# An antibody Fv against the protein component of ribonuclease P

Our target was the protein component of ribonuclease P, the enzyme that trims precursor tRNAs, from an unclassified gammaproteobacterium. The site lay across a central helix, the C-terminal helix, and neighboring strands and loops.

Here is the target: MSLRRAGPRDASACPSSGVPGRRKRFAKQSRLDHPLEFKRVFRSSHRSVDRLFVAVARVNDKEQARLGLAISKKWVKKAVVRNRLKRQIRESFRKHQTQLAGLDIVVMTNRAPGQPSNKQISESLQNHWLTLLKKCEQSSSQ

And here is the starting antibody: VH: EVQLVESGGGLVQPGGSLRLSCAASGFTSKISSTHWVRQAPGKGLEWVASIRTSRNEYYYADSVKGRFTISADTSKNTAYLQMNSLRAEDTAVYYCARIITPYKQYWGQGTLVTVSS VL: DIQMTQSPSSLSASVGDRVTITCRASQRIDEDNDLAWYQQKPGKAPKLLIYSDTILKSGVPSRFSGSRSGTDFTLTISSLQPEDFATYYCQQYYSFTFFTFGQGTKVEIK

Predicted structure:
């Protein structure tokens, strides 16, 4: 019997004790890639809206957070700007994956996001994460 | 009804072994992660071990590394804690927990392990 | 190694009192919105009160609140009730798999 596939030494059990080998990554399992998965989130979701983003979420039973991105070419024309926004959203999601466990989330840009700073993006996303957590919990009677 | 039920506790001599079970019932999905937390008499809560079977990840507190082994049987929706080389300081109530979201948590009622001559 | 230090370790209070319990993390964690507060009564498993630092769990009375300032976290009971006499724990949850608990605060009547 071998438990080695997870790399136990390199991904040791005690990351909070300063032991290296554990970091938050945007893994494939954390992506919403399939159109049906996006539809499922939109059909039965909770919404958080500000000037920069519209974020929607629903509870999943996978004990991990998953993220989908829908950055509209209509509102953000330049590819370099879209890619910057995607990177910032993925970074914020990665940093908050523990808190967002059990949620499927889709993030979209609002209509005219302008030219936000990295700080404005980060603060907006943090507020969205907390809002979605609260709304999803309130609706999960039981 | 959704429940976690611990079993396998009891009295054992120092150096002995016990195997604890955490059986999940009423869940619509199979167990993918389980956490063991213990509480010595009159003391606070102490994390012991965690398993995340979907990723083959296993984590142990320093106080139990090399002596305890966590495992799971997903076909039975049950997690296990094999405790070897038991010491008096391992005496505690052992809880298992499943945390699906920060707010959707399930805890068992605990099983007592007493390590005494 | 993250340690959670609670104060006080115990307190004695009357029904109606305002109670404040503090928890300090030994160092900052980048994803530090995972602090939870639990209530535990003798012979029972811990019960979640507050999650993600400040969010009151559904069904928990509104007299409970959580707040945060840097690495300092506070649980407040605005008007203590007879059912609130229990031990309270803060807990930092990291990476789905590691729990770091404070040592507990016992709230006693009178």
């Amino acid at each position: 019997m071998s438990l080695r596939r997870a790399g136990p030494r390199d991904a040791s059990a005690c990351p909070s004790s300063g032991v290296p080998g554990r970091r938050k990554r945007f893994a494939k399992q954390s992506r919403l890639d399939h159109p049906l998965e996006f539809k499922r989130v939109f059909r039965s979701s909770h919404r958080s809206v500000d000037r920069l983003f519209v974020a929607v979420a629903r509870v999943n039973d996978k004990e991990q957070a998953r993220l989908g991105l829908a950055i509209s070419k209509k509102w953000v024309k330049k590819a370099v700007v879209r890619n910057r926004l995607k990177r910032q959203i993925r970074e914020s999601f990665r940093k908050h994956q523990t808190q967002l466990a059990g949620l499927d989330i889709v993030v979209m840009t609002n209509r005219a996001p302008g030219q936000p700073s990295n700080k404005q993006i980060s603060e907006s996303l943090q507020n969205h994460w907390l809002t979605l957590l609260k709304k999803c919990e309130q609706s999960s009677s039981q | 009804e959704v429940q976690l039920v611990e079993s396998g506790g009891g009295l054992v001599q120092p150096g002995g072994s016990l195997r604890l079970s955490c059986a999940a019932s009423g869940f619509t999905s199979k167990i993918s992660s389980t956490h063991w937390v213990r509480q010595a008499p009159g003391k606070g809560l102490e994390w012991v071990a965690s398993i995340r079977t979907s990723r083959n990840e296993y984590y142990y507190a320093d106080s139990v590394k090399g002596r305890f082994t966590i495992s799971a049987d997903t076909s039975k929706n049950t997690a296990y804690l094999q405790m070897n080389s038991l010491r008096a300081e391992d005496t505690a109530v052992y809880y298992c927990a499943r945390i699906i979201t920060p707010y959707k948590q399930y805890w068992g009622q605990g099983t007592l392990v007493t390590v005494s001559s | 190694d993250i340690q959670m230090t609670q104060s006080p370790s115990s307190l004695s209070a009357s029904v109606g009192d305002r109670v404040t319990i503090t928890c300090r993390a030994s160092q900052r964690i980048d994803e530090d919105n995972d602090l939870a507060w639990y209530q535990q009564k003798p012979g029972k498993a811990p019960k979640l009160l507050i999650y993600s630092d400040t969010i009151l769990k559904s069904g928990v009375p509104s007299r409970f609140s959580g707040s945060r300032s840097g690495t300092d976290f506070t649980l407040t009971i605005s008007s203590l009730q007879p059912e609130d006499f229990a031990t309270y724990y803060c807990q930092q949850y990291y990476s789905f798999t590691f729990f770091t608990f404070g040592q507990g605060t016992k709230v006693e009547i009178k």

All the structures and binding outcomes that follow were computed predictions, not measured results. I will mark heavy-chain residues H: and light-chain residues L:, numbered sequentially along each chain, and leave target residues unprefixed. Each mutant was made from the best design so far, the parent sequence, and compared with it.

## The light chain against the helices

Let us begin with L:D32E/L:Y51T. L:Asp32 grazed Gln99, while the framework residue L:Tyr51 lay against Glu137 and hydrogen-bonded to it. The mutant scored far below the parent sequence. It could not be placed reliably on the target, so there were no contacts to explain the drop.

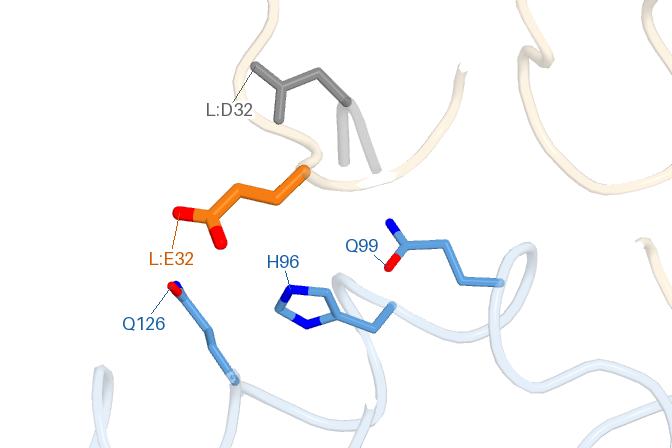
L:D32E laid onto the parent's pose near His96, Gln99 and Gln126, with the old side chain gray, the new one orange and target residues blue. Here and below, any dashes link polar atoms that lie close in one sampled model; the text counts only contacts that most of the models share.

Next came H:S32N/L:Y51F/L:Y93G. H:Ser32, in CDR-H1, hydrogen-bonded to Glu63, L:Tyr51 did the same with Glu137, and L:Tyr93 rested on Thr98. The calculation favored this mutant, which became the parent sequence. H:Asn32 and L:Phe51 packed against their respective glutamates, and L:Gly93 made no steady contact. In the shifted pose, L:Tyr94 reached Thr98 and L:Lys57 formed a salt bridge with Glu137, which may have outweighed the lost hydrogen bonds.

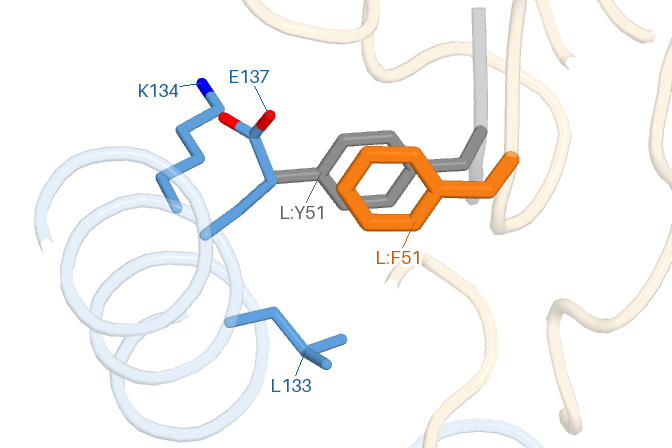
L:Y51F beside Leu133, Lys134 and Glu137.

## CDR-H3 and CDR-L3 around Gly102 and Thr98

Now consider H:T101R/L:T97Y. H:Thr101 touched Gly102, whereas L:Thr97 had no steady partner. This pair scored above the parent sequence and was carried forward. H:Arg101 spanned Val59 and Gly102, and L:Tyr97 lay against Arg22 and Thr98, hydrogen-bonding to the latter. Both longer side chains probably bridged gaps that threonine could not.

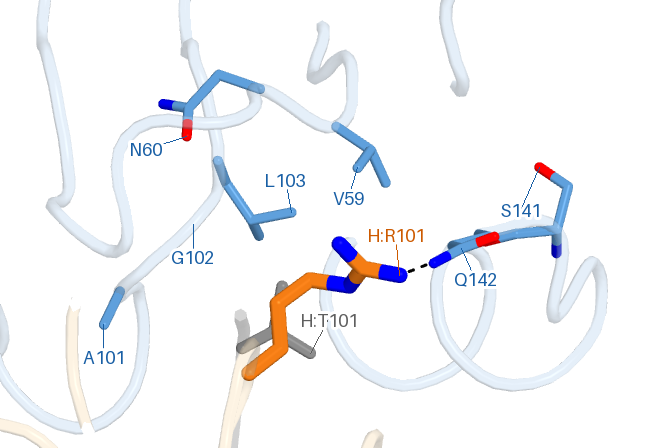
H:T101R among target residues including Val59, Ala101 and Gly102.

H:R101F/L:Y97K then replaced that same arginine, on Val59 and Gly102, and that tyrosine, on Arg22 and Thr98. It was strongly disfavored. H:Phe101 kept only Gly102, and L:Lys97 found no lasting contact. Phenylalanine may have lacked the reach, and lysine was plausibly a poor neighbor for the positive Arg22.

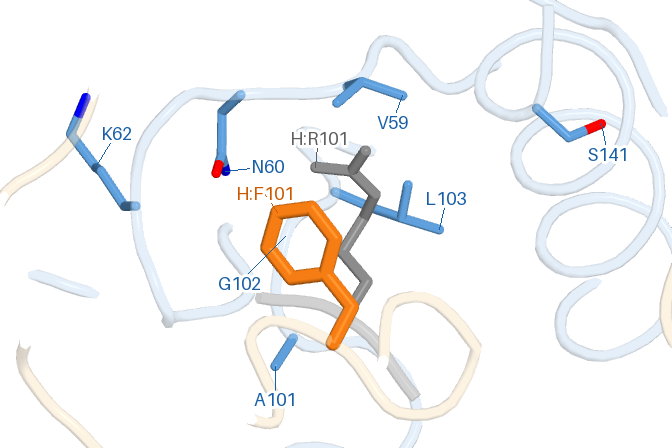
H:R101F with Val59, Gly102 and nearby target residues.

## CDR-L1 and the Glu63 loop

What about H:T28S/L:D32S/L:S52D? H:Thr28 touched Gln142, and L:Ser52 brushed Gln99 and Leu133. L:Asp32 by now formed a salt bridge with Lys24 and hydrogen bonds to Lys95, Thr98 and Gln99. The mutant fell far below the parent sequence, and no dependable pose emerged. Losing the aspartate's network was a plausible cause, though the other mutations could have contributed.

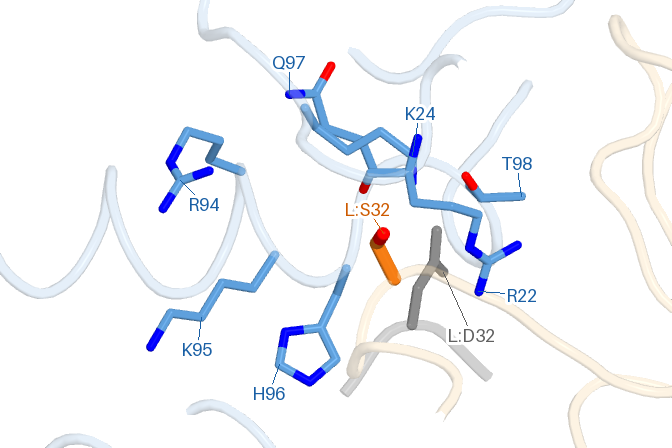
L:D32S laid onto the parent's pose near Lys24, Lys95 and Thr98.

In H:S33D/L:Y97T/L:F98K, the outgoing serine hydrogen-bonded to Glu63, the tyrosine met Arg22 and Thr98, and the phenylalanine rested on Pro20. The calculation disfavored this combination heavily. H:Asp33 put a negative charge beside Glu63, the salt bridge from H:Arg98 to that glutamate disappeared, and neither new light-chain residue held the target. Repulsion and lost packing probably added together.

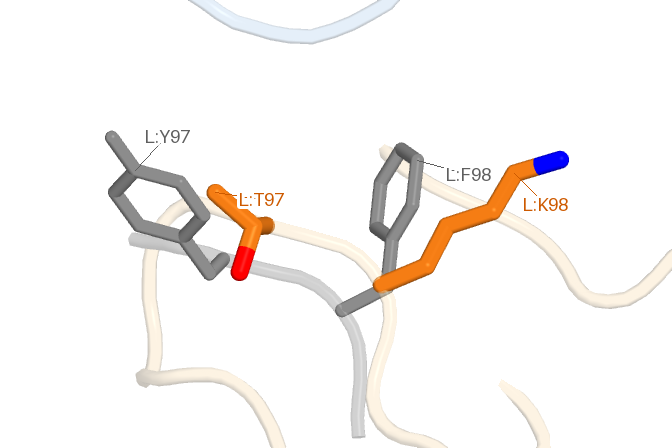
L:Y97T/L:F98K, with the parent laid onto the mutant's pose and no target residue near enough to draw.

## The heavy chain at the C-terminal helix and Glu63

H:Y59V/H:Y103L exchanged two tyrosines. H:Tyr59 had no steady contact, while H:Tyr103, in CDR-H3, lay on Cys136 and Glu137. The result scored far below the parent sequence. H:Leu103 touched Leu133 instead, and H:Arg101 slid from Val59 and Gly102 to Ala101. This suggested that the broad ring had helped position the whole loop.

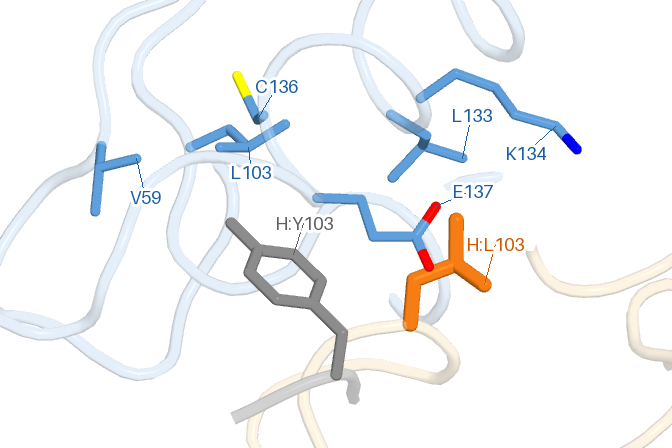
H:Y103L beside Leu133, Cys136 and Glu137.

Take H:S33V/L:I29D next. H:Ser33 hydrogen-bonded to Glu63 through both backbone and side chain, and L:Ile29 had no regular partner. This mutant was disfavored. L:Asp29 gained a salt bridge with Arg22, but H:Val33 kept only the backbone bond, and H:Asn32 lost Glu63 altogether. The new charge pair apparently could not repay the loss of polar contacts around the glutamate.

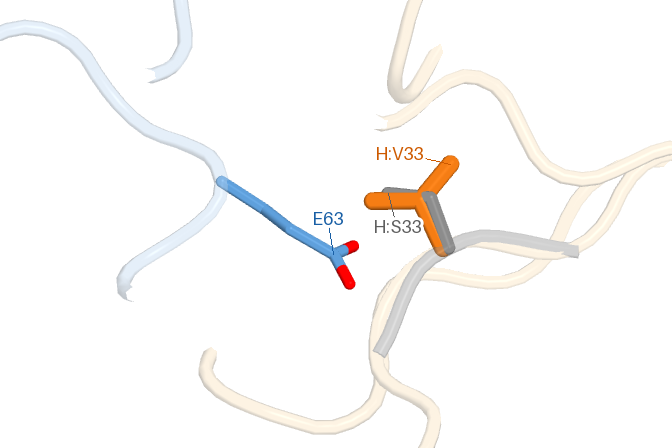
H:S33V beside Glu63, with the parent laid onto the mutant's pose.

## Along the two helices

With L:D34Y/L:I55L we return to the light chain. L:Asp34 touched Thr98, and L:Ile55, in CDR-L2, sat against Leu130, Leu133 and Lys134. The mutant scored above the parent sequence and replaced it. L:Tyr34 covered both Thr98 and Gln99, while L:Leu55 kept the two leucines. Nearby, L:Asp32 gained a hydrogen bond to the Gln97 backbone while losing the one to Lys95, and H:Tyr103 reached Leu133. Fuller packing was a likely reason, though neither mutation was tested alone.

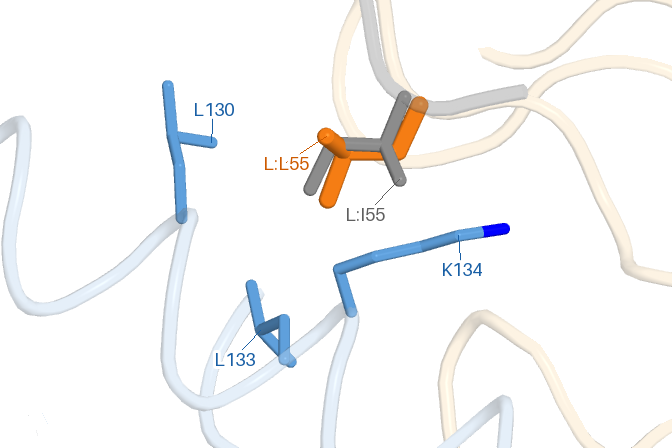
L:I55L against Leu130, Leu133 and Lys134.

H:R101S/L:D32L/L:K57R altered three charged residues. H:Arg101 lay on Val59 and Gly102, L:Asp32 engaged Lys24 and the stretch from Lys95 to Thr98, and L:Lys57 paired with Glu137. The calculation disfavored the change. H:Ser101 and L:Arg57 only skimmed the target, and L:Leu32 moved to Gln126. Losing both salt bridges probably mattered; at L:57, keeping the charge had not kept the pairing.

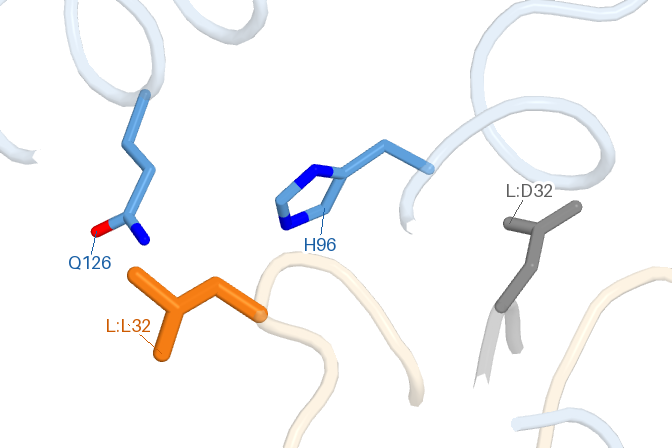
L:D32L near His96 and Gln126, with the parent laid onto the mutant's pose.

Then came H:Y103G/L:F96I. H:Tyr103 spanned Leu133, Cys136 and Glu137, and L:Phe96 touched Ala101. This one scored below the parent sequence. H:Gly103 scarcely reached Glu137, and L:Ile96 had no steady contact. Without a side chain, glycine presumably left that face of the helix uncovered.

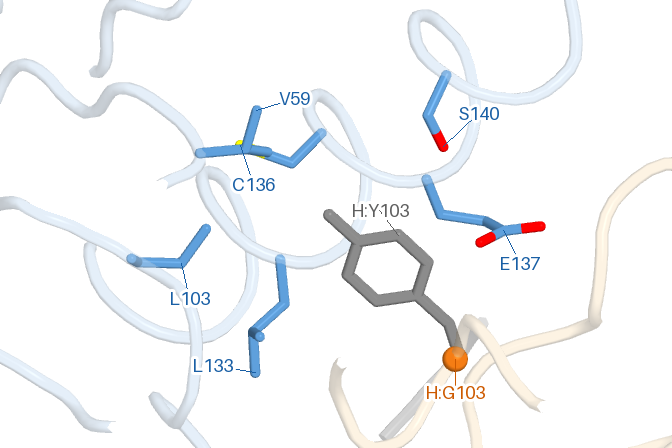
H:Y103G with Leu133, Cys136, Glu137 and their neighbors.

## CDR-H1, CDR-H2 and the light-chain loops

In H:R52S/L:T54V, the original arginine lightly touched Glu63 and Gln64, and the threonine had no stable partner. The mutant scored about level with the parent sequence, which was retained. H:Ser52 made no steady contact and L:Val54 just brushed Leu130, so both positions seemed peripheral.

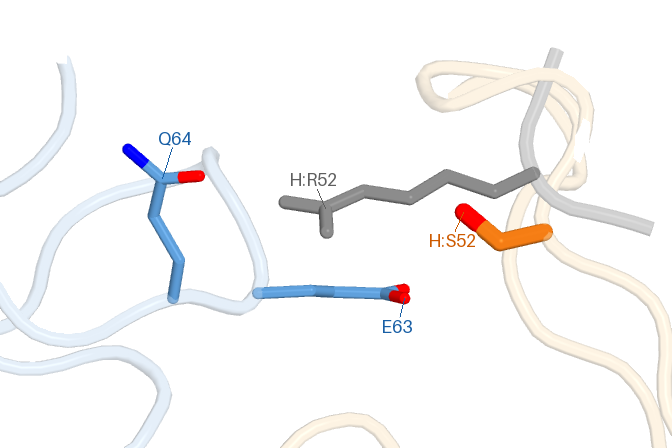
H:R52S near Glu63 and Gln64.

L:D32N/L:F96I changed the aspartate that linked Lys24 with the central helix, along with the phenylalanine on Ala101. The calculation showed no real preference, and the parent sequence stayed. L:Asn32 lost the salt bridge but hydrogen-bonded to the backbone of Arg94, Lys95, Gln97 and Thr98, and this time L:Ile96 held Ala101. The amide's bonds may have compensated for the charge. The tolerance of L:F96I here also pointed to H:Y103G as the costlier half of the earlier pair.

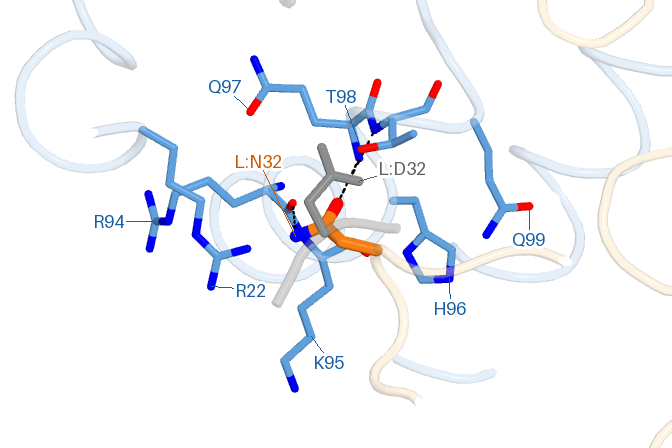
L:D32N beside Arg94, Lys95, Gln97 and Thr98.

Now try H:R52Y/L:D32E/L:L55M. H:Arg52 grazed Glu63 and Gln64, L:Asp32 held Lys24 and the central helix, and L:Leu55 rested on Leu130 and Leu133. The mutant came out below the parent sequence. H:Tyr52 found no steady partner, L:Met55 added Lys134, and L:Glu32 contacted only Lys95. Glutamate's extra methylene may have pushed its carboxylate out of register.

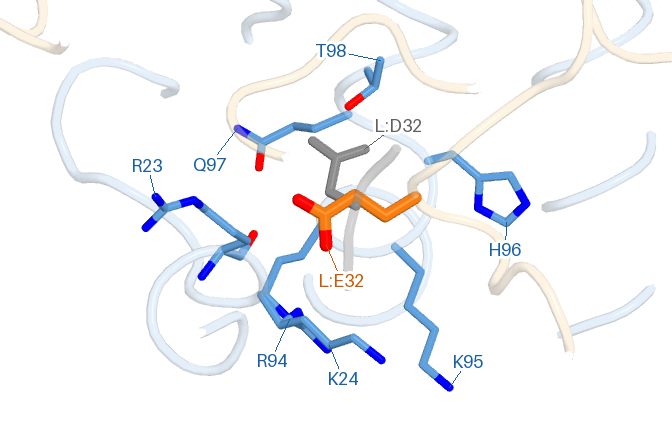
L:D32E with Lys24, Lys95, Thr98 and adjacent target residues.

H:N32S/L:D32N changed position 32 in each chain. H:Asn32 packed and hydrogen-bonded with Glu63, while L:Asp32 again engaged Lys24 and Lys95 through Thr98. The pair was disfavored. L:Asn32 bonded to the helix backbone much as before, but neither H:Ser32 nor H:Ser33 hydrogen-bonded to Glu63, although H:Arg52 and H:Ser54 gained contacts with it. Since L:D32N had been tolerated in another combination, the heavy-chain mutation seemed the likelier cause.

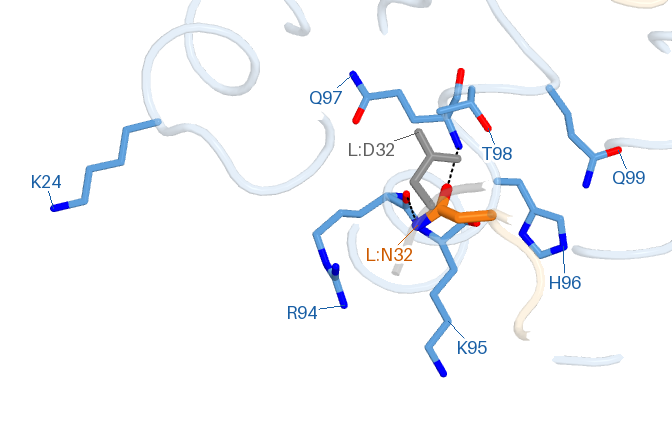
L:D32N near Lys24, Arg94, Lys95 and Gln97.

## The whole interface

The best design was therefore the one reached with L:D34Y/L:I55L, carrying H:S32N/H:T101R/L:D34Y/L:Y51F/L:I55L/L:Y93G/L:T97Y in all. It scored far above the starting antibody, and its interface was predicted with confidence.

Here is its sequence: VH: EVQLVESGGGLVQPGGSLRLSCAASGFTSKINSTHWVRQAPGKGLEWVASIRTSRNEYYYADSVKGRFTISADTSKNTAYLQMNSLRAEDTAVYYCARIIRPYKQYWGQGTLVTVSS VL: DIQMTQSPSSLSASVGDRVTITCRASQRIDEDNYLAWYQQKPGKAPKLLIFSDTLLKSGVPSRFSGSRSGTDFTLTISSLQPEDFATYYCQQGYSFYFFTFGQGTKVEIK

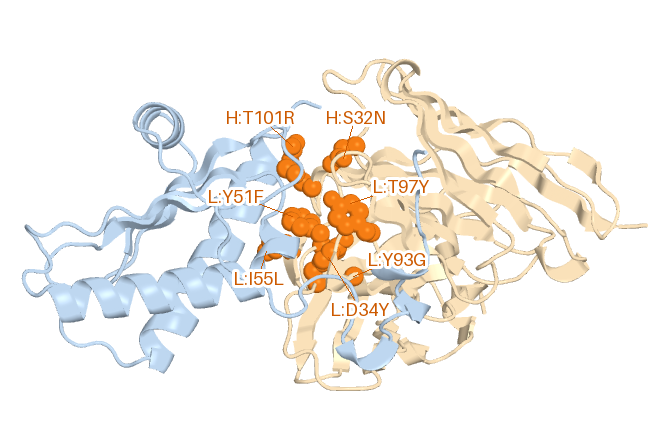
The final complex, with the target pale blue, the antibody pale orange and side chains that differ from the start as orange spheres.

So what did this target want? Because the mutations came in groups, these preferences are inferences. Around Glu63, the predictions favored neutral hydrogen-bond donors, H:Asn32 and H:Ser33, backed by the positive H:Arg98. At the end of the central helix, they favored a short polar residue at L:32, aspartate or possibly asparagine, with L:Tyr34 covering Thr98 and Gln99.

In CDR-H3, the predictions favored a long arginine at H:101 reaching Val59 and a tyrosine ring at H:103 on the C-terminal helix. That helix also suited a hydrophobic L:55 against its leucines, with L:Phe51 and L:Lys57 at Glu137. Aromatic residues at L:97 and L:98 belonged to the favored designs too, although L:Tyr97 kept no steady contact in the final model.

The predictions argued against negative charge or valine at H:33, against serine, leucine or glutamate at L:32, and against giving up the reach of H:Arg101 or the ring of H:Tyr103.